# Editing a minibinder against a ModE family regulator

Target, a ModE family transcriptional regulator from Alphaproteobacteria: MPDTRLSLRIDLANGSRLGPGKVNLLESVKRCASISAAAREQGMSYRRAWLLIDDMNRAFQVPVVETFPGRSQGKGANVTELGEKLIRLYRDTEARCTAATTEQIVQVEEQTNSEYDAKRVKTDRDPPDAGDA

Starting binder, 86 residues: SEEIKELKEKLLKLFKRFPKIQKELKKKLESADGSDDVIDIFFYFLFNFPELMKKFEPYRDEFLQFLDDVDENFDDEEEEEALEYD

The two are predicted to dock like this:
């Protein structure tokens, strides 16, 4: 089971958001040097990968991801210097917030029902009536 | 393979209205090896030419539909949740 943890989203004044989906995607682009491979690594559709990267490349002062033709220099894509900075700022903020709230998160976990499994309830509902037509 | 040839042809048709770009796309696709290369070349044209993005905007839905058609991981419900978190 995944641990109880804080999930961080930074809502920006221009209406864009910087949350775990975008930062996870950036980290995958850095590892894979390919947007299509990064999307696959994240279990993300190509449409979603396009929309997240397009939003980031417009929401910040300079592009966050840059692309190259084919296998130019072994890369199809790269995270820019600004993209690297955003990853660091996000992960540092996340770590500081987590460290500052460990006690509160433990107290929230203490209130949970350890017998409940949200994934199992959804699975039990789906098969008989998932349907047709 | 035949599947990759069909993917390249679909992508070329998508840029039918932009013959200079289509010509460059065809050159890039000659060295594409596998579906990842083809899709990454598509992303290259989307993100590297700001003037091109303005011209593509009226056809944005067509380009998104192309990605949906070739994508095995497409899920509309997942897309909505991701936008709320991001």
């Amino acid at each position: 089971m995944p641990d109880t943890r804080l999930s961080l989203r930074i809502d920006l004044a221009n209406g864009s958001r910087l949350g775990p989906g975008k930062v996870n995607l950036l980290e995958s682009v850095k590892r894979c040097a390919s947007i299509s491979a990064a999307a696959r690594e994240q279990g993300m559709s190509y449409r979603r990968a396009w929309l997240l990267i397009d939003d980031m490349n417009r929401a910040f002062q300079v592009p966050v991801v840059e692309t190259f033709p084919g296998r130019s220099q072994g890369k199809g894509a790269n995270v820019t210097e600004l993209g690297e900075k955003l990853i660091r700022l996000y992960r540092d903020t996340e770590a500081r917030c987590t460290a500052a709230t460990t006690e509160q998160i433990v107290q929230v976990e203490e209130q949970t029902n350890s017998e409940y499994d949200a994934k199992r309830v959804k699975t039990d509902r789906d098969p008989p009536d998932a349907g047709d037509a | 393979s035949e599947e990759i040839k069909e993917l390249k042809e679909k992508l070329l048709k998508l840029f039918k209205r932009f013959p200079k770009i289509q010509k460059e796309l065809k050159k890039k696709l000659e060295s594409a090896d596998g579906s990842d290369d083809v899709i990454d070349i598509f992303f290259y044209f989307l993100f590297n030419f700001p003037e091109l993005m303005k011209k593509f905007e009226p056809y944005r839905d067509e380009f998104l539909q192309f990605l949906d058609d070739v994508d095995e991981n497409f899920d509309d419900e997942e897309e909505e949740e991701a936008l709320e978190y991001d």

The site centres on target I35, Y46 and W50, bordered by polar S34, S36 and D54, basic R40, R47 and R48, and the T67–P69 stretch. The binder meets it mainly with helices 3 and 5 and its acidic tail. All structures and binding outcomes here are computed predictions, not measurements.

## 1. L46K/L67I/D68S

Binder L46 rests on target W50, binder L67 on target Y46 and W50, and binder D68 pairs with target R47. The variant is predicted to perform far worse than the running best, which is the starting design.

The lysine pairs with target D54 but sits near R58, the isoleucine still packs, and the serine only hydrogen-bonds to R47. Charge beside the tryptophan and a lost salt bridge are both plausible costs.

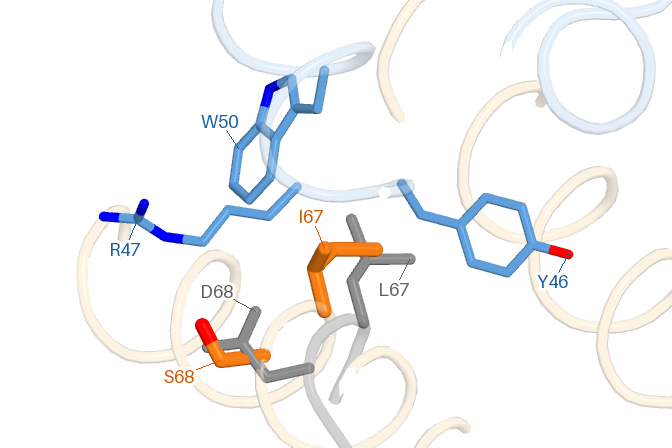
L67I and D68S by target Y46, R47 and W50, with old side chains gray, new ones orange and target residues blue. Throughout, dashed lines are the polar contacts of just the one model drawn; only those that persist from model to model count as bonds in the text.

## 2. I41S/F42L/F47M

In binder helix 3, I41 has no stable contact, F42 grazes target W50, and F47 lies against target I35, W50, I53, D54 and T67. Predicted binding is essentially unchanged, and the running best stands.

The methionine touches target W50, V65 and T67, while the other new residues sit clear. A flexible hydrophobe apparently can replace this ring.

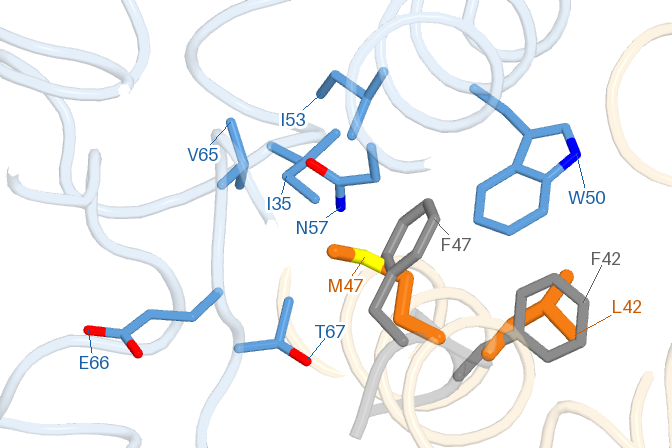
F47M and F42L near target I35, W50, I53 and T67.

## 3. I39V/L83K/D86P

Binder I39 contacts target S36 and Y46. In the tail, binder L83 brushes target R17, and binder D86 meets target K22 and L52. This mutant likely ranks alongside the running best and is not kept.

Valine preserves both helix contacts. The tail positions lose most of theirs, suggesting they contribute little.

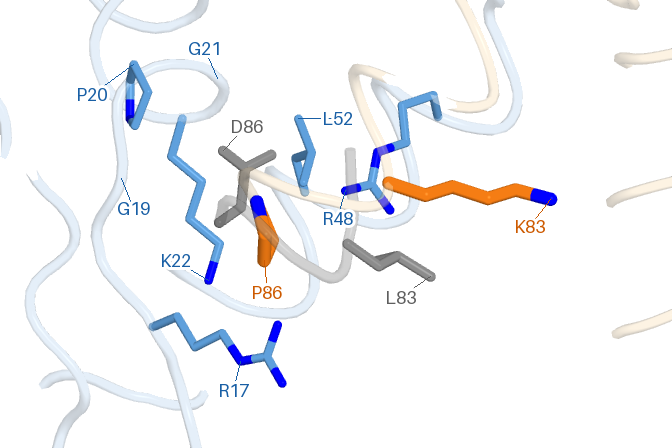
D86P and L83K near target R17, K22, R48 and L52.

## 4. L64F

Binder L64, in helix 5, lies against target R47 and W50. We'd expect binding on par with the running best, which stays.

The ring also reaches target L51, but binder R60 loses its salt bridge to target D54. There seems to be room for a larger hydrophobe, without net gain.

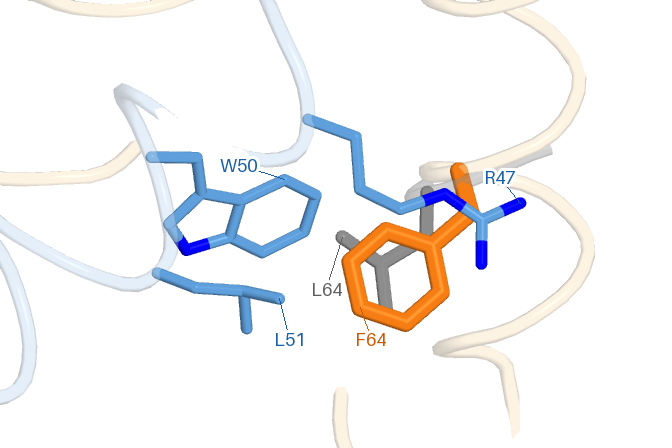
L64F beside target R47, W50 and L51.

## 5. I39F/F42L/D86R

Binder I39 touches target S36 and Y46, binder F42 skims target W50, and binder D86 contacts target K22 and L52. Modelled in complex, the variant is seemingly a weaker binder and is dropped.

The pose shifts. Binder F39 keeps only target Y46, L42 sits clear, and R86 grazes target R9 and R17. F42L was tolerated in mutant 2, so bulk at 39 or positive charge near those arginines may be responsible.

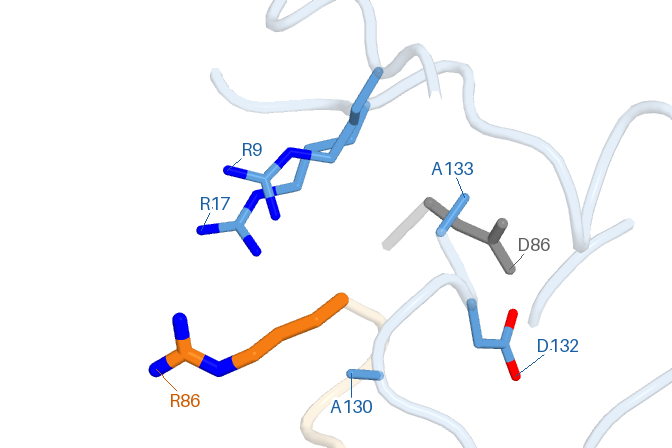
D86R near target R9, R17 and D132, with the old binder laid onto the new pose.

## 6. L46D/L64P/L67F

All three binder leucines touch target W50, with L64 also on target R47 and L67 on target Y46. The variant is predicted to perform far worse than the running best and is discarded.

The binder adopts a different pose, where its D46 pairs with target R47 and its P64 and F67 make no lasting contact. Dismantling the leucine cluster probably matters, and proline may also distort helix 5.

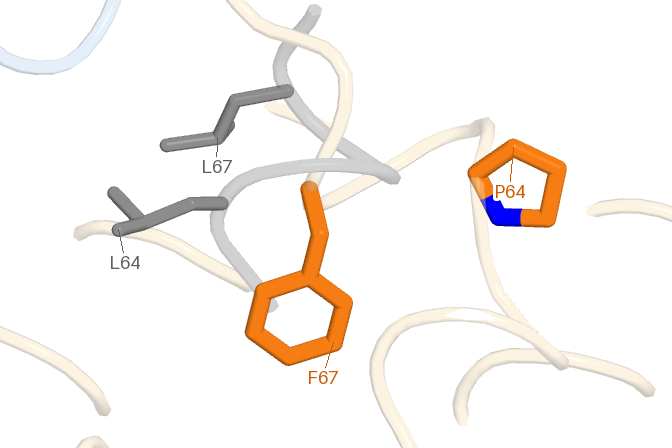
L67F and L64P, with the old binder laid onto the new pose and no target residue close enough to draw.

## 7. L67K

Binder L67 spans target Y46 and W50. Relative to the running best, predicted binding deteriorates sharply, so leucine stays.

Lysine keeps target Y46 but loses W50, and binder F47 leaves target T67. This single edit suggests that the aromatic patch needs a well-fitting nonpolar partner here.

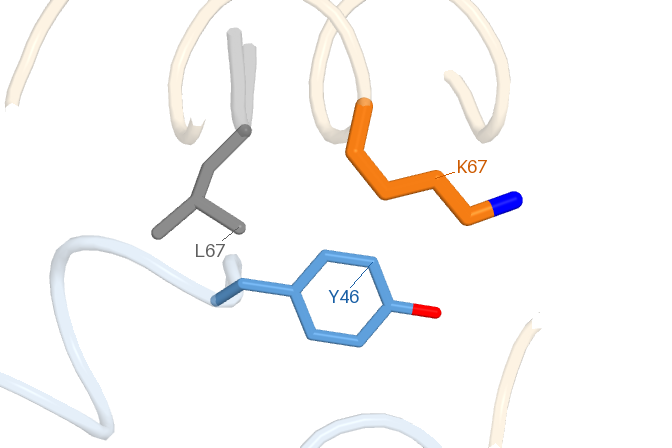
L67K beside target Y46, with the old binder laid onto the new pose.

## 8. S31E

Binder S31, in helix 2, has no persistent target contact. With S31E, the binder likely ranks level with the running best, which is retained.

Glutamate makes no contact either, so its charge presumably has little to act on.

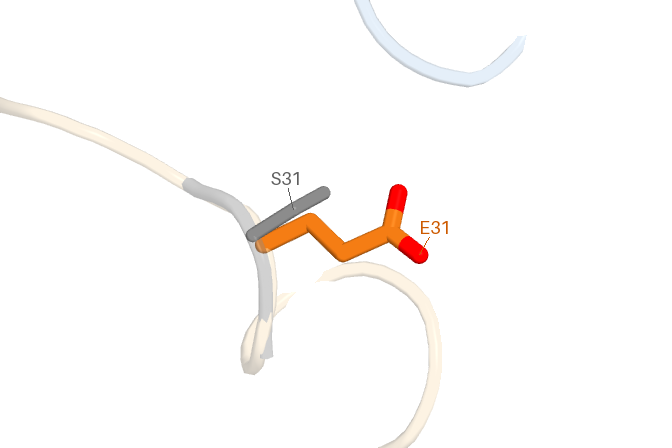
S31E, with no target residue close enough to draw.

## 9. I39M/D40L/D71E

Binder I39 sits on target S36 and Y46. Binder D40 hydrogen-bonds to target S34 and S36 and the I35 and S36 backbone, while binder D71 bonds to the target Y46 backbone. We'd expect much weaker binding than the running best's, so nothing carries forward.

Glutamate preserves its contacts, and methionine loses target S36. Leucine touches target S34, R71 and G76 but cannot replace the aspartate's hydrogen bonds. That is the likeliest cost, though D40L is not tested alone.

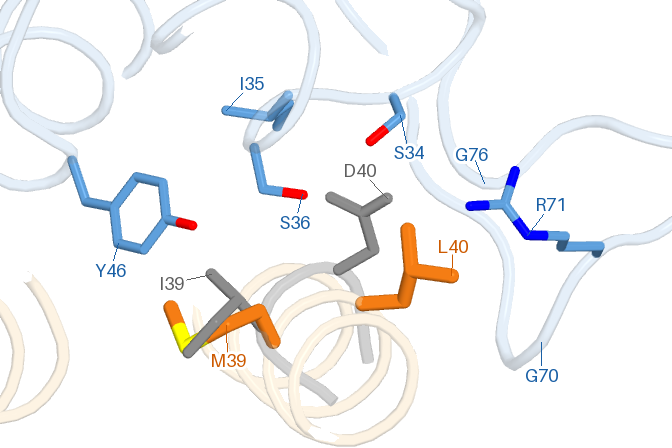
D40L and I39M near target S34, I35, S36 and Y46.

## 10. D71N

Binder D71, in a loop, lies against target S45 and Y46 and bonds to the latter's backbone. The modelled variant is seemingly no different as a binder and is set aside.

Asparagine keeps these contacts, suggesting that the hydrogen bond needs no negative charge.

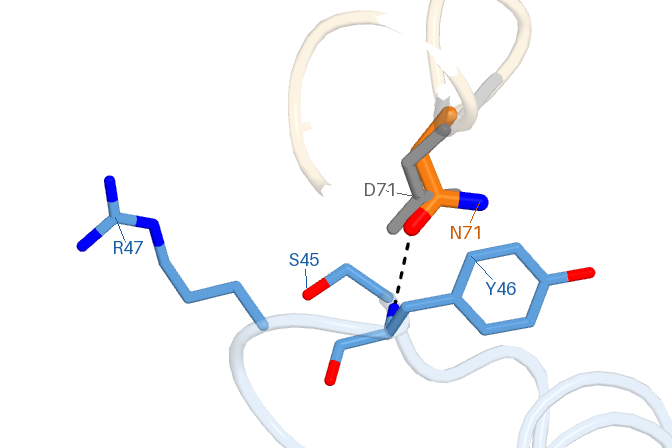
D71N beside target S45, Y46 and R47.

## 11. F43M/Y44H/F47H

In binder helix 3, F43 covers target I35 and W50, Y44 covers target T67–P69, and F47 reaches from target I35 and W50 to T67. The variant is predicted to perform worse than the running best and is not adopted.

Methionine still packs. Binder H44 and H47 hydrogen-bond to target T67 and W50 respectively, but the former loses F68 and the latter I35 and T67. The new bonds may not repay the lost nonpolar coverage.

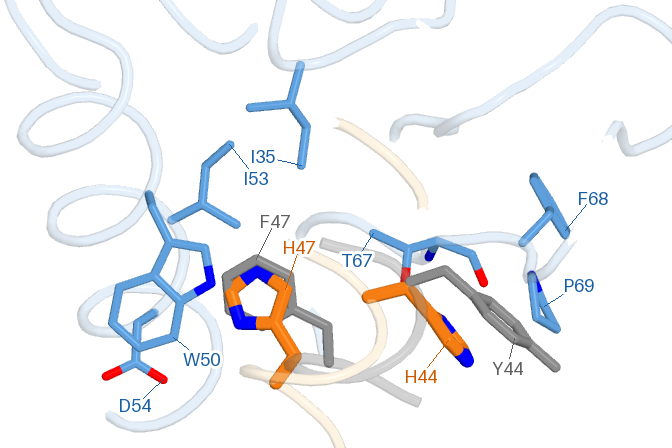
F47H and Y44H near target W50, I53, D54, T67 and P69.

## 12. M53Q/L83E/E84S

Binder M53 and L83 only graze target D54 and R17, respectively, while the backbone of binder E84 bonds to target R9 and R17. Predicted binding holds about steady, leaving the running best in place.

The new residues make faint contacts at most, again suggesting a forgiving tail.

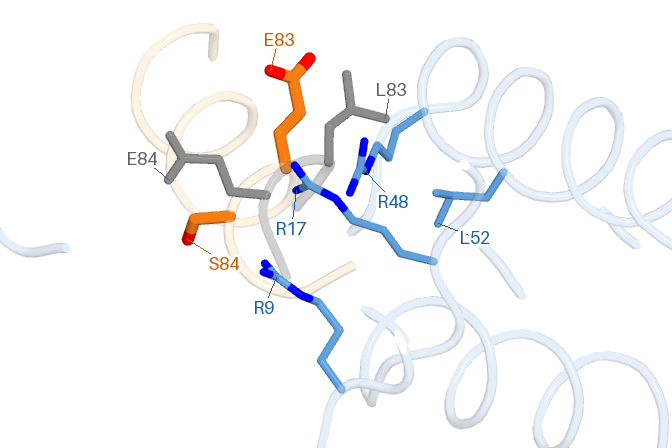
L83E and E84S near target R9, R17, R48 and L52.

## 13. R60I/Q65W/Y85Q

Binder R60 pairs with target D54 but lies near target R58. Binder Q65 brushes target R47, and binder Y85 skims target R9, R17, G19 and P20. The mutant likely ranks alongside the running best and is not kept.

The pose shifts, with isoleucine on target W50 and the other two out of contact. The salt bridge appears dispensable, perhaps because nearby repulsion offset it.

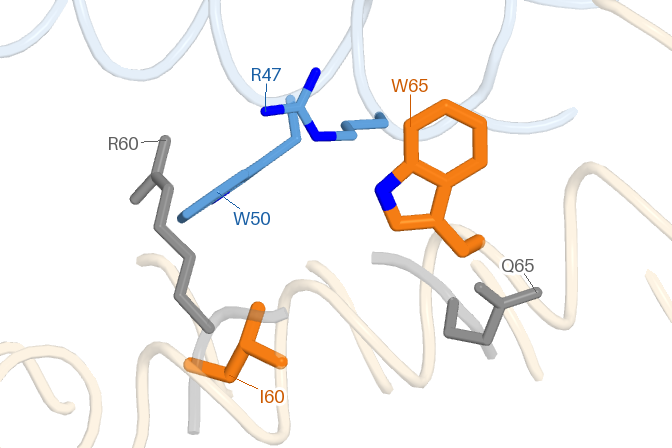
R60I and Q65W near target R47 and W50, with the old binder laid onto the new pose.

## 14. Q65E

Binder Q65, in helix 5, makes glancing contact with target R47. We'd expect binding to match the running best, so glutamine stays.

Glutamate forms no stable salt bridge, probably because it is poorly placed to reach the arginine.

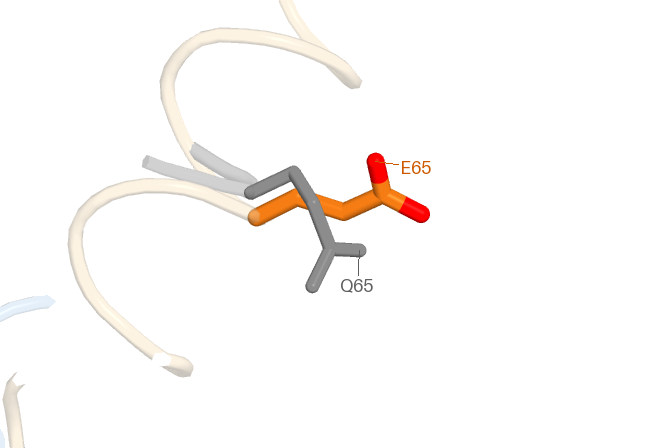
Q65E, with no target residue near enough to show.

## 15. F43A/N73D/Y85F

Binder F43 rests on target I35 and W50. Binder N73 lightly touches target R40, M44 and S45, and binder Y85 is similarly peripheral. In the model, the variant is seemingly a far weaker binder and is dropped.

No reliable pose emerges, so new contacts cannot be read. Removing a central ring is the most plausible cause, although the edits are not separated.

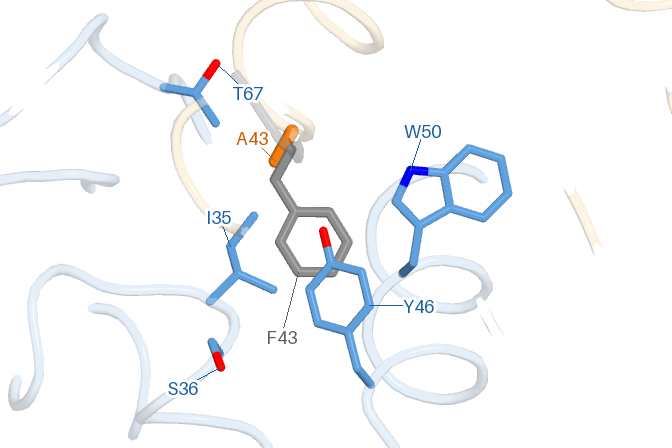
F43A among target I35, S36, Y46, W50 and T67.

## 16. D36L

Binder D36, in helix 3, forms a salt bridge with target R40 and bonds through its backbone to target S36. The variant is predicted to perform better and becomes the running best.

Leucine keeps the backbone bond and packs against target S36 and R40, and binder F43 now also touches S36. Covering these side chains, including arginine's aliphatic stem, may be worth more than a charge pair at the rim.

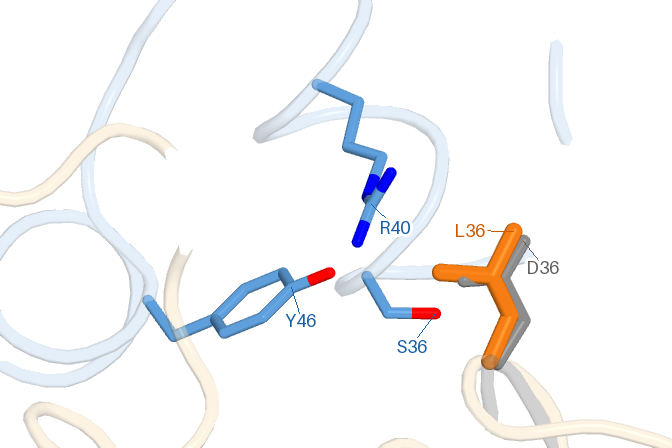
D36L beside target S36, R40 and Y46.

## 17. K54Y/L64F/F74Q

Binder K54, in helix 4, has no stable contact. Binder L64 lies on target R47 and W50, and binder F74 grazes target S45. Relative to the running best carrying D36L, predicted binding improves, and all three edits are kept.

Tyrosine packs against target W50, D54 and R58 and hydrogen-bonds to the last two. Phenylalanine adds target L51, while glutamine sits clear. L64F alone was neutral on the starting design, so the tyrosine is a likely contributor, though not isolated.

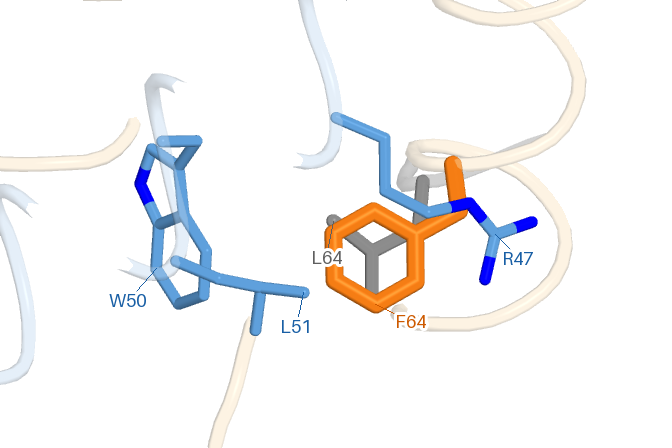
L64F against target R47, W50 and L51.

## What the target favors

The best design overall is D36L/K54Y/L64F/F74Q, confidently modelled and predicted to bind far better than the start.

Final sequence: SEEIKELKEKLLKLFKRFPKIQKELKKKLESADGSLDVIDIFFYFLFNFPELMYKFEPYRDEFFQFLDDVDENQDDEEEEEALEYD

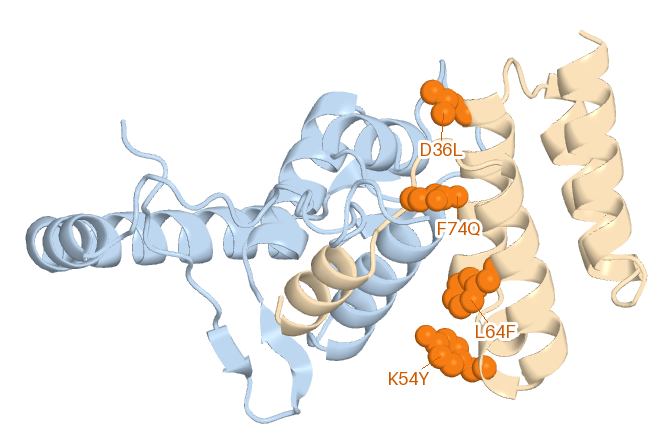
The final complex, with the target pale blue, the binder pale orange and changed side chains as orange spheres.

The predictions favor nonpolar coverage of target I35, Y46 and W50. On the binder, that means large hydrophobes at 43 and 47, leucine at 46 and 67, leucine or phenylalanine at 64, and a compact branched residue at 39. Binder Y44 extends the coverage to target T67–P69.

Around this core, they favor binder D40 for bonding to target S34–S36, an acceptor at 71 for the target Y46 backbone, and probably D68 opposite target R47. At the rim, leucine suits binder position 36, and tyrosine appears to suit 54. The tail and positions 31 and 65 tolerate the most change.

The models argue most directly against lysine at binder position 67. Combined edits also caution against charge at 46, proline in helix 5, bulk at 39, histidines at 44 and 47, shrinking F43, and giving up the hydrogen bonds of D40.